Side-chain replacements in a minibinder against a Dichomitus squalens protein

A surface that mixes aromatic rings with polar loops asks two things of a binder: it must cover the nonpolar carbon, and it must supply partners for the polar groups it takes away from water. That was the problem at this site on a small secreted protein from Dichomitus squalens.

Target sequence: MALTSLFYGLLLTAITSAGVARATDITQVNAIVGVNGNSTVECWTLTTDISITSSASVEQLGSIDSASYSYFPGPDPFDSGTHTAPNLQYFFIIGGGGTITFPADPSETLSVKPGQLYIAVDSASTSDLGHHTVINGGSLVLQLPFSGGTIPSHTATSGQCASS

Starting sequence of the 88-residue minibinder: MKFKAGPLTGAEKKMLKDLDIVAPILQKRGAKTFEEAKEAMKKLAEEIDREVGPLFLPETQEWIKKEFGLTDEELKTFLKLAHQLRGI

Computed backbone of the complex, before any changes:
Amino acid sequence: MALTSLFYGLLLTAITSAGVARATDITQVNAIVGVNGNSTVECWTLTTDISITSSASVEQLGSIDSASYSYFPGPDPFDSGTHTAPNLQYFFIIGGGGTITFPADPSETLSVKPGQLYIAVDSASTSDLGHHTVINGGSLVLQLPFSGGTIPSHTATSGQCASS
Amino acid sequence: MKFKAGPLTGAEKKMLKDLDIVAPILQKRGAKTFEEAKEAMKKLAEEIDREVGPLFLPETQEWIKKEFGLTDEELKTFLKLAHQLRGI
Repeated sequence: MALTSLFYGLLLTAITSAGVARATDITQVNAIVGVNGNSTVECWTLTTDISITSSASVEQLGSIDSASYSYFPGPDPFDSGTHTAPNLQYFFIIGGGGTITFPADPSETLSVKPGQLYIAVDSASTSDLGHHTVINGGSLVLQLPFSGGTIPSHTATSGQCASS
Repeated sequence: MKFKAGPLTGAEKKMLKDLDIVAPILQKRGAKTFEEAKEAMKKLAEEIDREVGPLFLPETQEWIKKEFGLTDEELKTFLKLAHQLRGI
């Protein structure tokens, strides 16, 4: 009886260490938003259509207006300065990355990383100062404006997603 | 101020100052207001990307600088505006 309890304790410890970092990555997206007139970050859980099978998960992102693909050759980082989102959009970091800071929320820093999807909806109508983007040399960014500016269905929590 | 504007946010005021730096280019494209200047700048960046080359290639940047008679600092402003209006 005592030896059996010790084995279960060790196994549970190993399992919990391995499993904590990876909940719901595909539905959770860091979103740059205007809150009370100030740009900041929220964690959005997308409630769009999702299909989960043993071999794949597919999340429907919806209709996209004119997408764009940008390369930043470097070697120096590109500082695009402080601005609001001109289009409400997804953006995806294909390679490289960068840093997004918030003049009206200076304690918040969003590191944007390859393989990750993001949302920017801090338009001029919701944000006074916008956000500040610095993109590293060698970065590849895909931008996917929501068709008609229609924001995807979601729930939100304050601050970045836990997997950031 | 070279472009007419209504009330502006803090970020829009900063962009308007940058648009003023490249105003002769945008005014030749018919821009008279802040909104028209943003649209002209966005369309110009898209045309260069399509017809000359990617904006971040040194060759494209040198072409922009020569075509519009820009200083190095004005070129930095031109490129900053192009990326801000794409949402970067």

All structures were computed, and every effect came from comparing predicted interfaces, not from measurement. Each step was made on the baseline, the best design up to that point. The starting binder met the target through the beginning of its first helix, a loop around Phe56, its fourth helix and its C-terminal tail.

The first step combined Ala11→Glu and Gly87→Tyr. Ala11, in the first helix, had shared a backbone hydrogen bond with target Asp128 and rested on target Leu129, while the backbone of Gly87, in the tail, had bonded to target Gln89. The pair rendered the binder far less potent in prediction. No reliable pose emerged. A carboxylate near Asp128 may have been repelled, but the two replacements could not be judged separately.

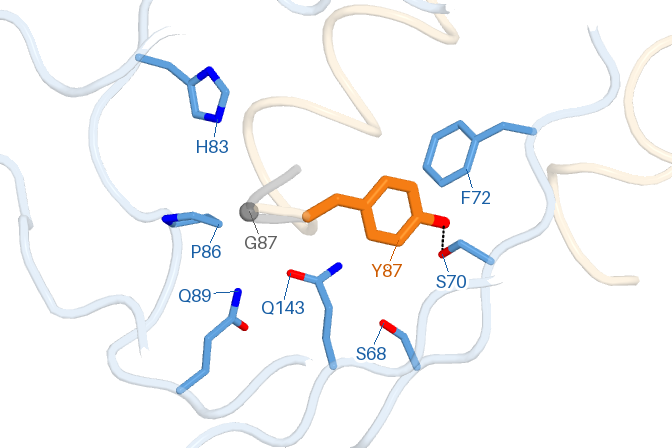
Gly87→Tyr near target Ser70, Phe72, His83 and Gln143, with the old side chain gray, the new one orange and target residues blue. These views use one predicted model apiece and draw its polar contacts as dashes; a bond that most other predictions lack is treated as absent in the text.

The next step made His83→Phe and Arg86→Gln in the fourth helix. The binder's His83 had lain against target Phe72 and Phe78, and the backbone of Arg86 had bonded to target Gln143. Predicted affinity showed a large improvement over the baseline, and both replacements were carried forward. Phe83 kept the aromatic partners and also reached target Ser80, His83, Thr133 and Ile135, while Gln86 kept the backbone bond. Binder Leu57 came onto target Tyr71, and Ile88 traded target Phe72 for Phe91 and lost a bond to Ser80. A nonpolar ring plausibly suited this aromatic hollow better than an imidazole, although the glutamine may have shared in the gain.

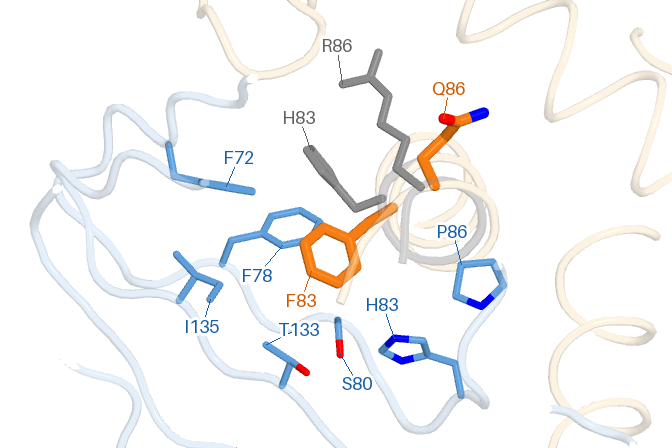
His83→Phe and Arg86→Gln, with target Phe72, Phe78, His83, Thr133 and Ile135.

Gln84→Leu was then paired with Gln86→Arg. Gln84 had hydrogen-bonded to the backbone of target Ser80 and leaned on target His83; Gln86 had held the backbone bond to Gln143. The mutant was classed as strongly affinity-reducing in the model. Leu84 still touched His83 but could not make the side-chain bond, and Arg86 only grazed target Ser68 and Gln143. Binder Leu57, Leu79 and Phe83 each lost a contact. Both missing bonds may have helped to seat the helix.

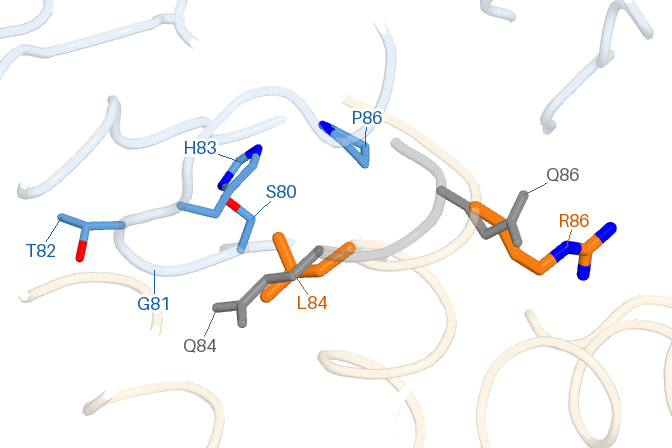
Gln84→Leu and Gln86→Arg, with target Ser80, Gly81, Thr82, His83 and Pro86.

Ile88→Arg changed the binder's last residue, whose backbone had bonded to target His83, His131 and Thr133 and whose side chain had met Phe91 and Gln143. What this replacement did was sharply reduce predicted binding. The model could not place the binder with confidence. A long, charged side chain probably could not occupy the space beside Phe91 while leaving the backbone in position to bond.

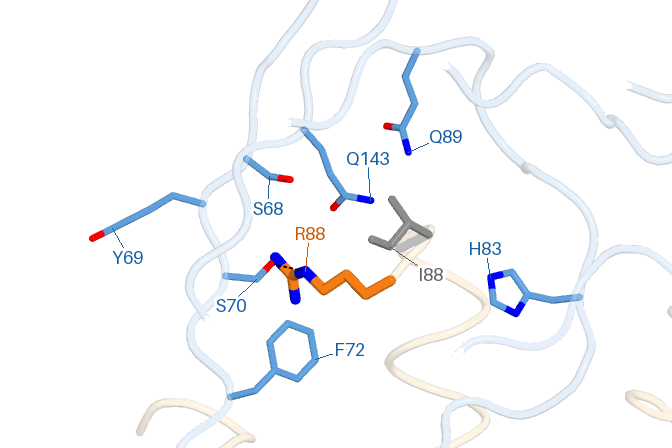
Ile88→Arg, with target Ser68, Ser70, Phe72, His83, Gln89 and Gln143.

Gly10→Asn came with Gln84→Val. Gly10 had used its backbone to bond to both the backbone and side chain of target Asp128, and Gln84 had engaged target Ser80 and His83. The variant's affinity was estimated to be far lower than the baseline's. Asn10 kept the glycine's bonds, added its own to Asp128 and touched Leu129. Val84 lay against Ser80 and His83 without a hydrogen bond, and binder Phe83 lost target His83. As with leucine, the loss of the amide at position 84 was a plausible cause, though a backbone strained by giving up glycine was also possible.

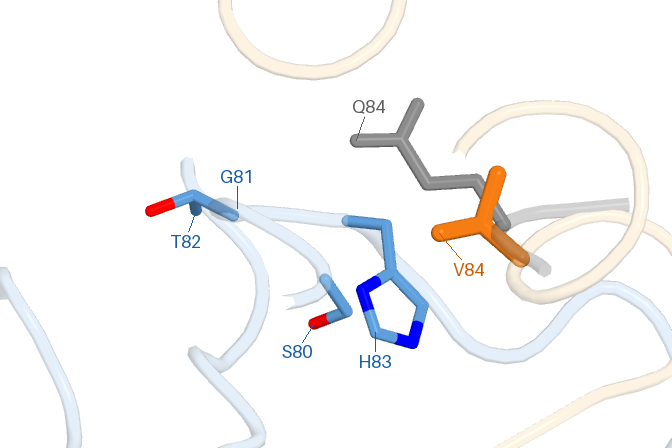
Gln84→Val beside target Ser80, Gly81, Thr82 and His83.

Ile88→Val shortened the terminal side chain, which had touched target Phe91 and Gln143, by one carbon. It left the binder neither more nor less potent in prediction, and isoleucine stayed. Val88 lost Gln143 but kept Phe91 and the backbone bonds to target His83, His131 and Thr133. A smaller branched hydrocarbon apparently did the same job.

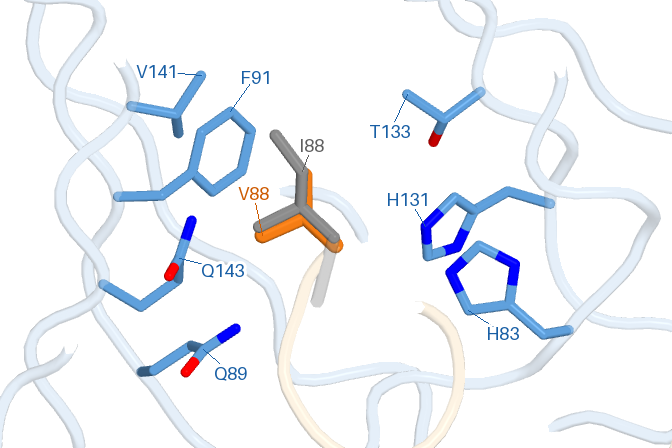
Ile88→Val, with target His83, Gln89, Phe91, His131, Thr133 and Gln143.

Leu85→Ile altered a fourth-helix residue that had only brushed target Pro86. Computed affinity showed no real departure from the baseline, so leucine was retained. Ile85 brushed the same proline, and the backbone of binder Ile88 picked up a bond to target Gln143. Exchanging isomers at the rim of the interface probably changed little of the buried surface.

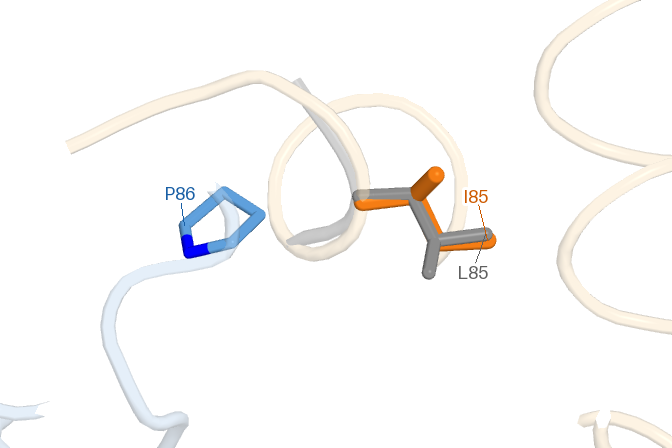
Leu85→Ile next to target Pro86.

The following step joined Lys14→Arg, in the first helix, to Pro58→Leu, in the third. Lys14 had been in marginal contact with target Thr82, and Pro58 with target Pro73. This mutant fell in the affinity-reducing class, by prediction, and was dropped. Arg14 settled on Thr82 and bonded to the backbone of target Leu129, whereas Leu58 found no lasting partner. The contacts did not explain the decline; the proline may have been shaping the neighbouring loop that carried Phe56 and Leu57.

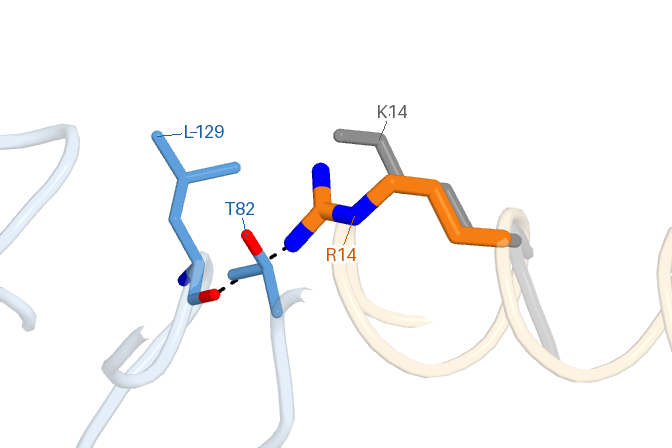
Lys14→Arg near target Thr82 and Leu129.

Gly87→Phe put a side chain on a tail residue that had only skimmed target His83, Pro86, Gln89 and Gln143. Its modelled effect was to boost binding, and the variant became the baseline. Phe87 packed against target Ser70, Phe72 and Gln143, and its backbone bonded to target His83. Next door, Ile88 gave up its packing on Gln143 and gained target Ala85, Gln89 and Ala120. The ring seemed to cover strand surface that glycine had left bare and to settle the terminus. The earlier tyrosine had been tried alongside Glu11 and on a different baseline, so it was no clean test of a ring here.

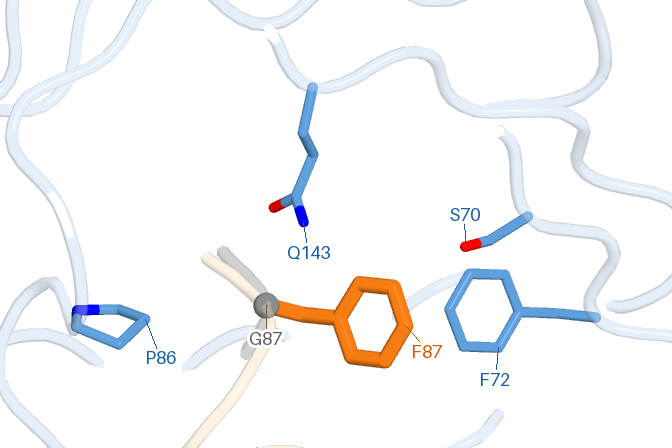
Gly87→Phe, with target Ser70, Phe72, Pro86 and Gln143.

Lys80→Glu and Gln84→Tyr changed neighbouring turns of the fourth helix. Lys80 had rested on target Ser80, and Gln84 had bonded to that serine's backbone while touching target His83. Affinity was estimated to be much lower than that of the baseline. No dependable complex was predicted. The charge reversal and the bulky ring were both suspects, although every variant lacking Gln84 had now fared badly.

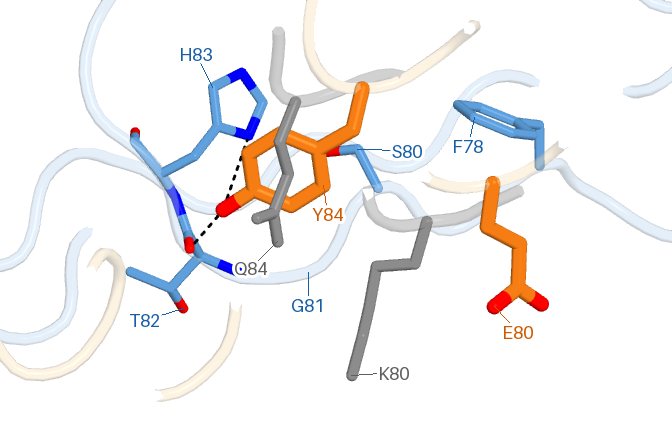
Gln84→Tyr and Lys80→Glu, with target Phe78, Ser80, Thr82 and His83.

Thr9→Lys was combined with Phe87→Leu. Thr9, just ahead of the first helix, had touched target Asp128; Phe87 had covered target Ser70, Phe72 and Gln143 and bonded to His83. Together they made the binder much less potent in the model. Lys9 formed a salt bridge with Asp128 and bonded to the backbone of target Ala124 and Ser125. Leu87 touched Phe72 and Phe78 but lost its other partners, and binder Phe56 and Leu57 slipped off target Phe72, Phe78 and Tyr71, with Phe56 moving to Pro73. A presumably exposed salt bridge may have been poor compensation for disturbed aromatic packing.

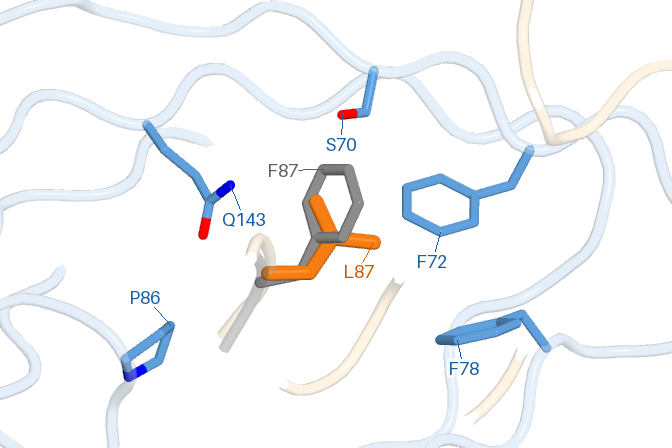
Phe87→Leu, with target Ser70, Phe72, Phe78 and Gln143.

Phe56→Leu and Phe83→His replaced two rings that had both lain on target Phe72 and Phe78, with Phe83 also reaching Ser80, His83 and Thr133. Predicted affinity showed a large decline from the baseline. Leu56 kept both partners, but the binder's His83 held only Phe78 and Ser80. Binder Leu57 left target Tyr71 and Pro73, and Gln86 shifted from Gln143 to Pro86 and Asn87. This agreed with a preference for phenylalanine at position 83, without excluding a cost from Leu56.

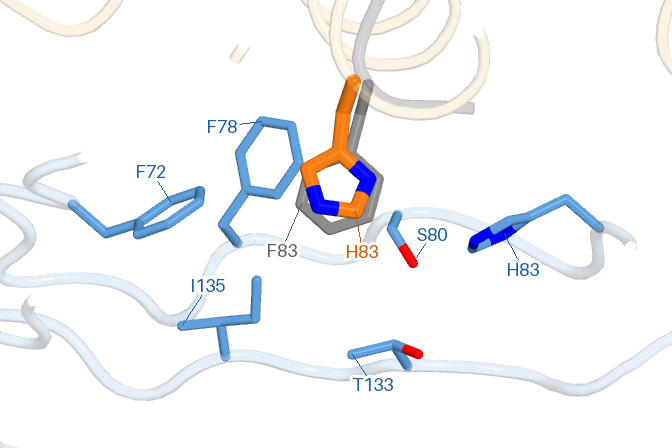
Phe83→His among target Phe72, Phe78, Ser80, His83, Thr133 and Ile135.

Ile88→Val was tried again, now beside Phe87. In this baseline Ile88 had packed on target Ala85, Gln89, Phe91, Ala120 and His131, with backbone bonds to His83, His131, Thr133 and Gln143. The mutant was classed as affinity-neutral in the calculation and was not adopted. Val88 lost Ala85 and the bonds to His83 and His131 but kept the rest. Nonpolar filling near Phe91 and Ala120 seemed to matter more than a complete set of bonds.

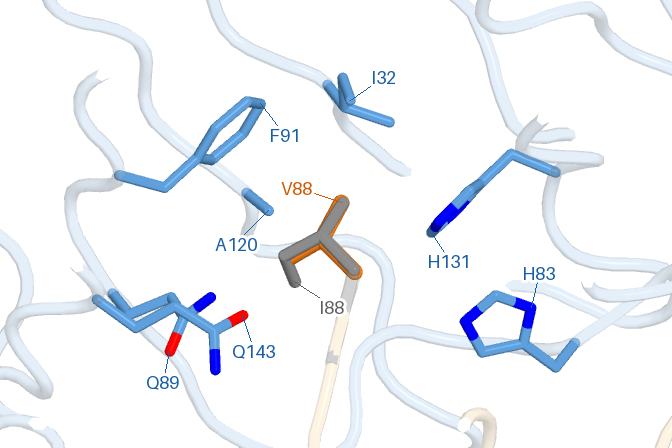
Ile88→Val, with target Ile32, Gln89, Phe91, Ala120 and His131.

Thr9→Tyr and Ile88→Tyr came next, replacing the threonine against target Asp128 and the isoleucine in the pocket by target Phe91. What they did, in prediction, was greatly reduce binding. The binder had no convincing pose. A pocket content with valine or isoleucine was probably too small for tyrosine, though Tyr9 may have contributed.

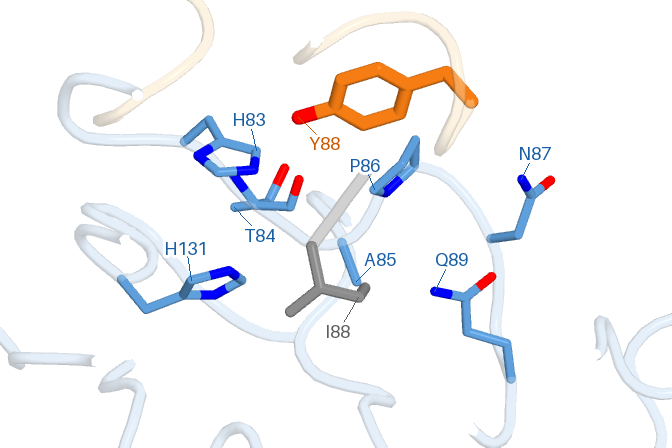
Ile88→Tyr, with the variant laid onto the earlier design's pose, near target His83, Ala85, Pro86, Gln89 and His131.

Phe83→Trp enlarged the ring that had sat among target Phe72, Phe78, Ser80, His83 and Thr133. This variant's estimated affinity was far below the baseline's. Trp83 kept most of those partners, exchanging His83 for Ile135, but binder Leu57 lost target Tyr71 and Pro73, and Leu79 lost Phe78. The larger indole likely propped the neighbouring side chains away from the surface.

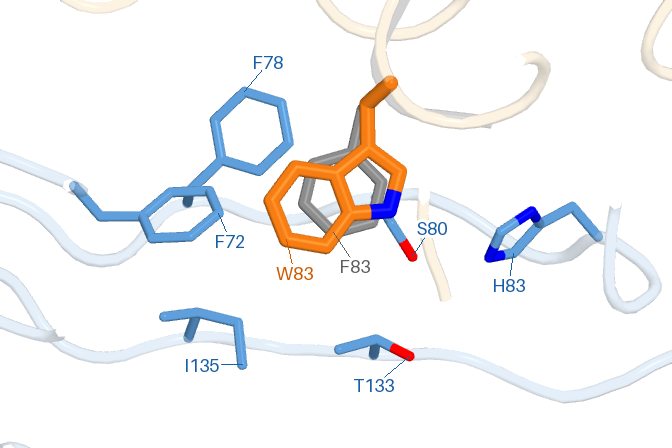
Phe83→Trp, with target Phe72, Phe78, Ser80, His83, Thr133 and Ile135.

Phe56→Ser was paired with Ile88→Arg. Phe56 had covered target Phe72 and Phe78, and Ile88 had filled the pocket lined by Phe91 and Ala120. The replacements rendered the binder far less potent, as modelled. Ser56 bonded to the backbone of target Tyr71 but left the rings, and Arg88 lay outside the pocket, in faint contact with Ser68 and Gln143. Binder Leu57, Leu79 and Phe83 also shed contacts. Arginine alone had been very costly earlier, so it could have accounted for this result without the serine.

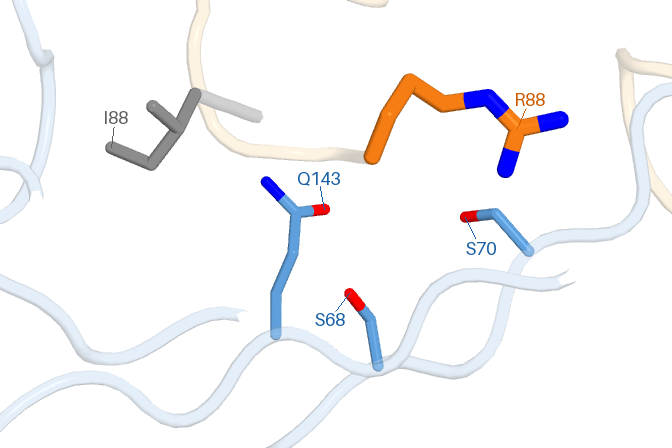
Ile88→Arg, with the old binder laid onto the new pose, near target Ser68, Ser70 and Gln143.

Ala11→Ser went with Ile88→Thr. Ala11 had bonded to the backbone of target Asp128 and touched Leu129, while Ile88 had anchored the tail beside target Phe91. Computed affinity showed a plain decline from the baseline. Ser11 kept the alanine's contacts and added a bond to the Asp128 backbone. Thr88 kept the backbone bonds, still touched Phe91, Ala120 and His131, and hydrogen-bonded to Gln89. Since similarly sized valine had been tolerated, burying a hydroxyl may have cost more than its bond returned, though the serine was not tested alone.

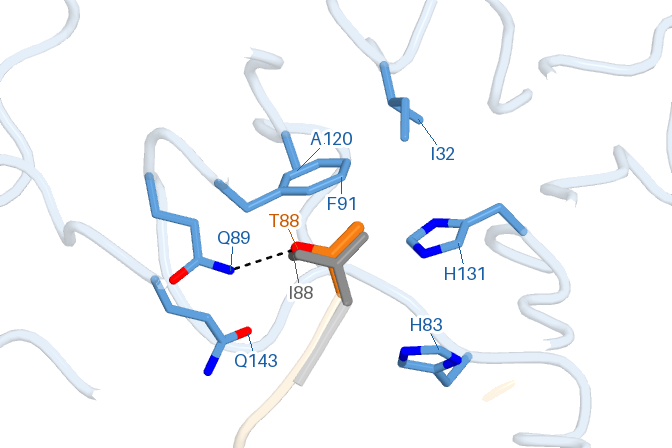
Ile88→Thr, with target Ile32, Gln89, Phe91, Ala120 and His131.

The best design overall carried His83→Phe, Arg86→Gln and Gly87→Phe. Its interface was modelled with confidence, and it was predicted to bind far better than the starting design.

Final sequence: MKFKAGPLTGAEKKMLKDLDIVAPILQKRGAKTFEEAKEAMKKLAEEIDREVGPLFLPETQEWIKKEFGLTDEELKTFLKLAFQLQFI

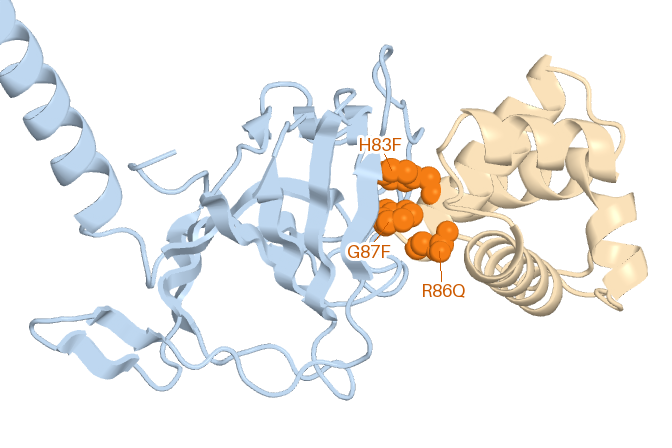
The final complex, with the target pale blue, the binder pale orange and the side chains that differ from the start as orange spheres.

The predictions favored a closely fitted nonpolar core with polar anchors around it. Target Phe72 and Phe78 were best served by phenylalanine at binder position 83, supported by Phe56, Leu57 and Leu79, and by another phenylalanine at 87 reaching Ser70 and Gln143. The pocket by target Phe91 and Ala120 suited isoleucine or valine at 88, with the terminal backbone bonded to nearby polar groups. The favored design also kept Gln84 on the backbone of target Ser80, Gln86 by Gln143, and small residues at 10 and 11 against Asp128, although these were only varied in pairs.

The clearest things to avoid were tryptophan at 83 and arginine at 88. Paired replacements also argued against histidine at 83, tyrosine or threonine at 88, and removing the amide at 84. Variants that added hydrogen bonds or a salt bridge at the edge all ranked lower, so the predictions favored preserving the fit of the core over collecting more polar contacts.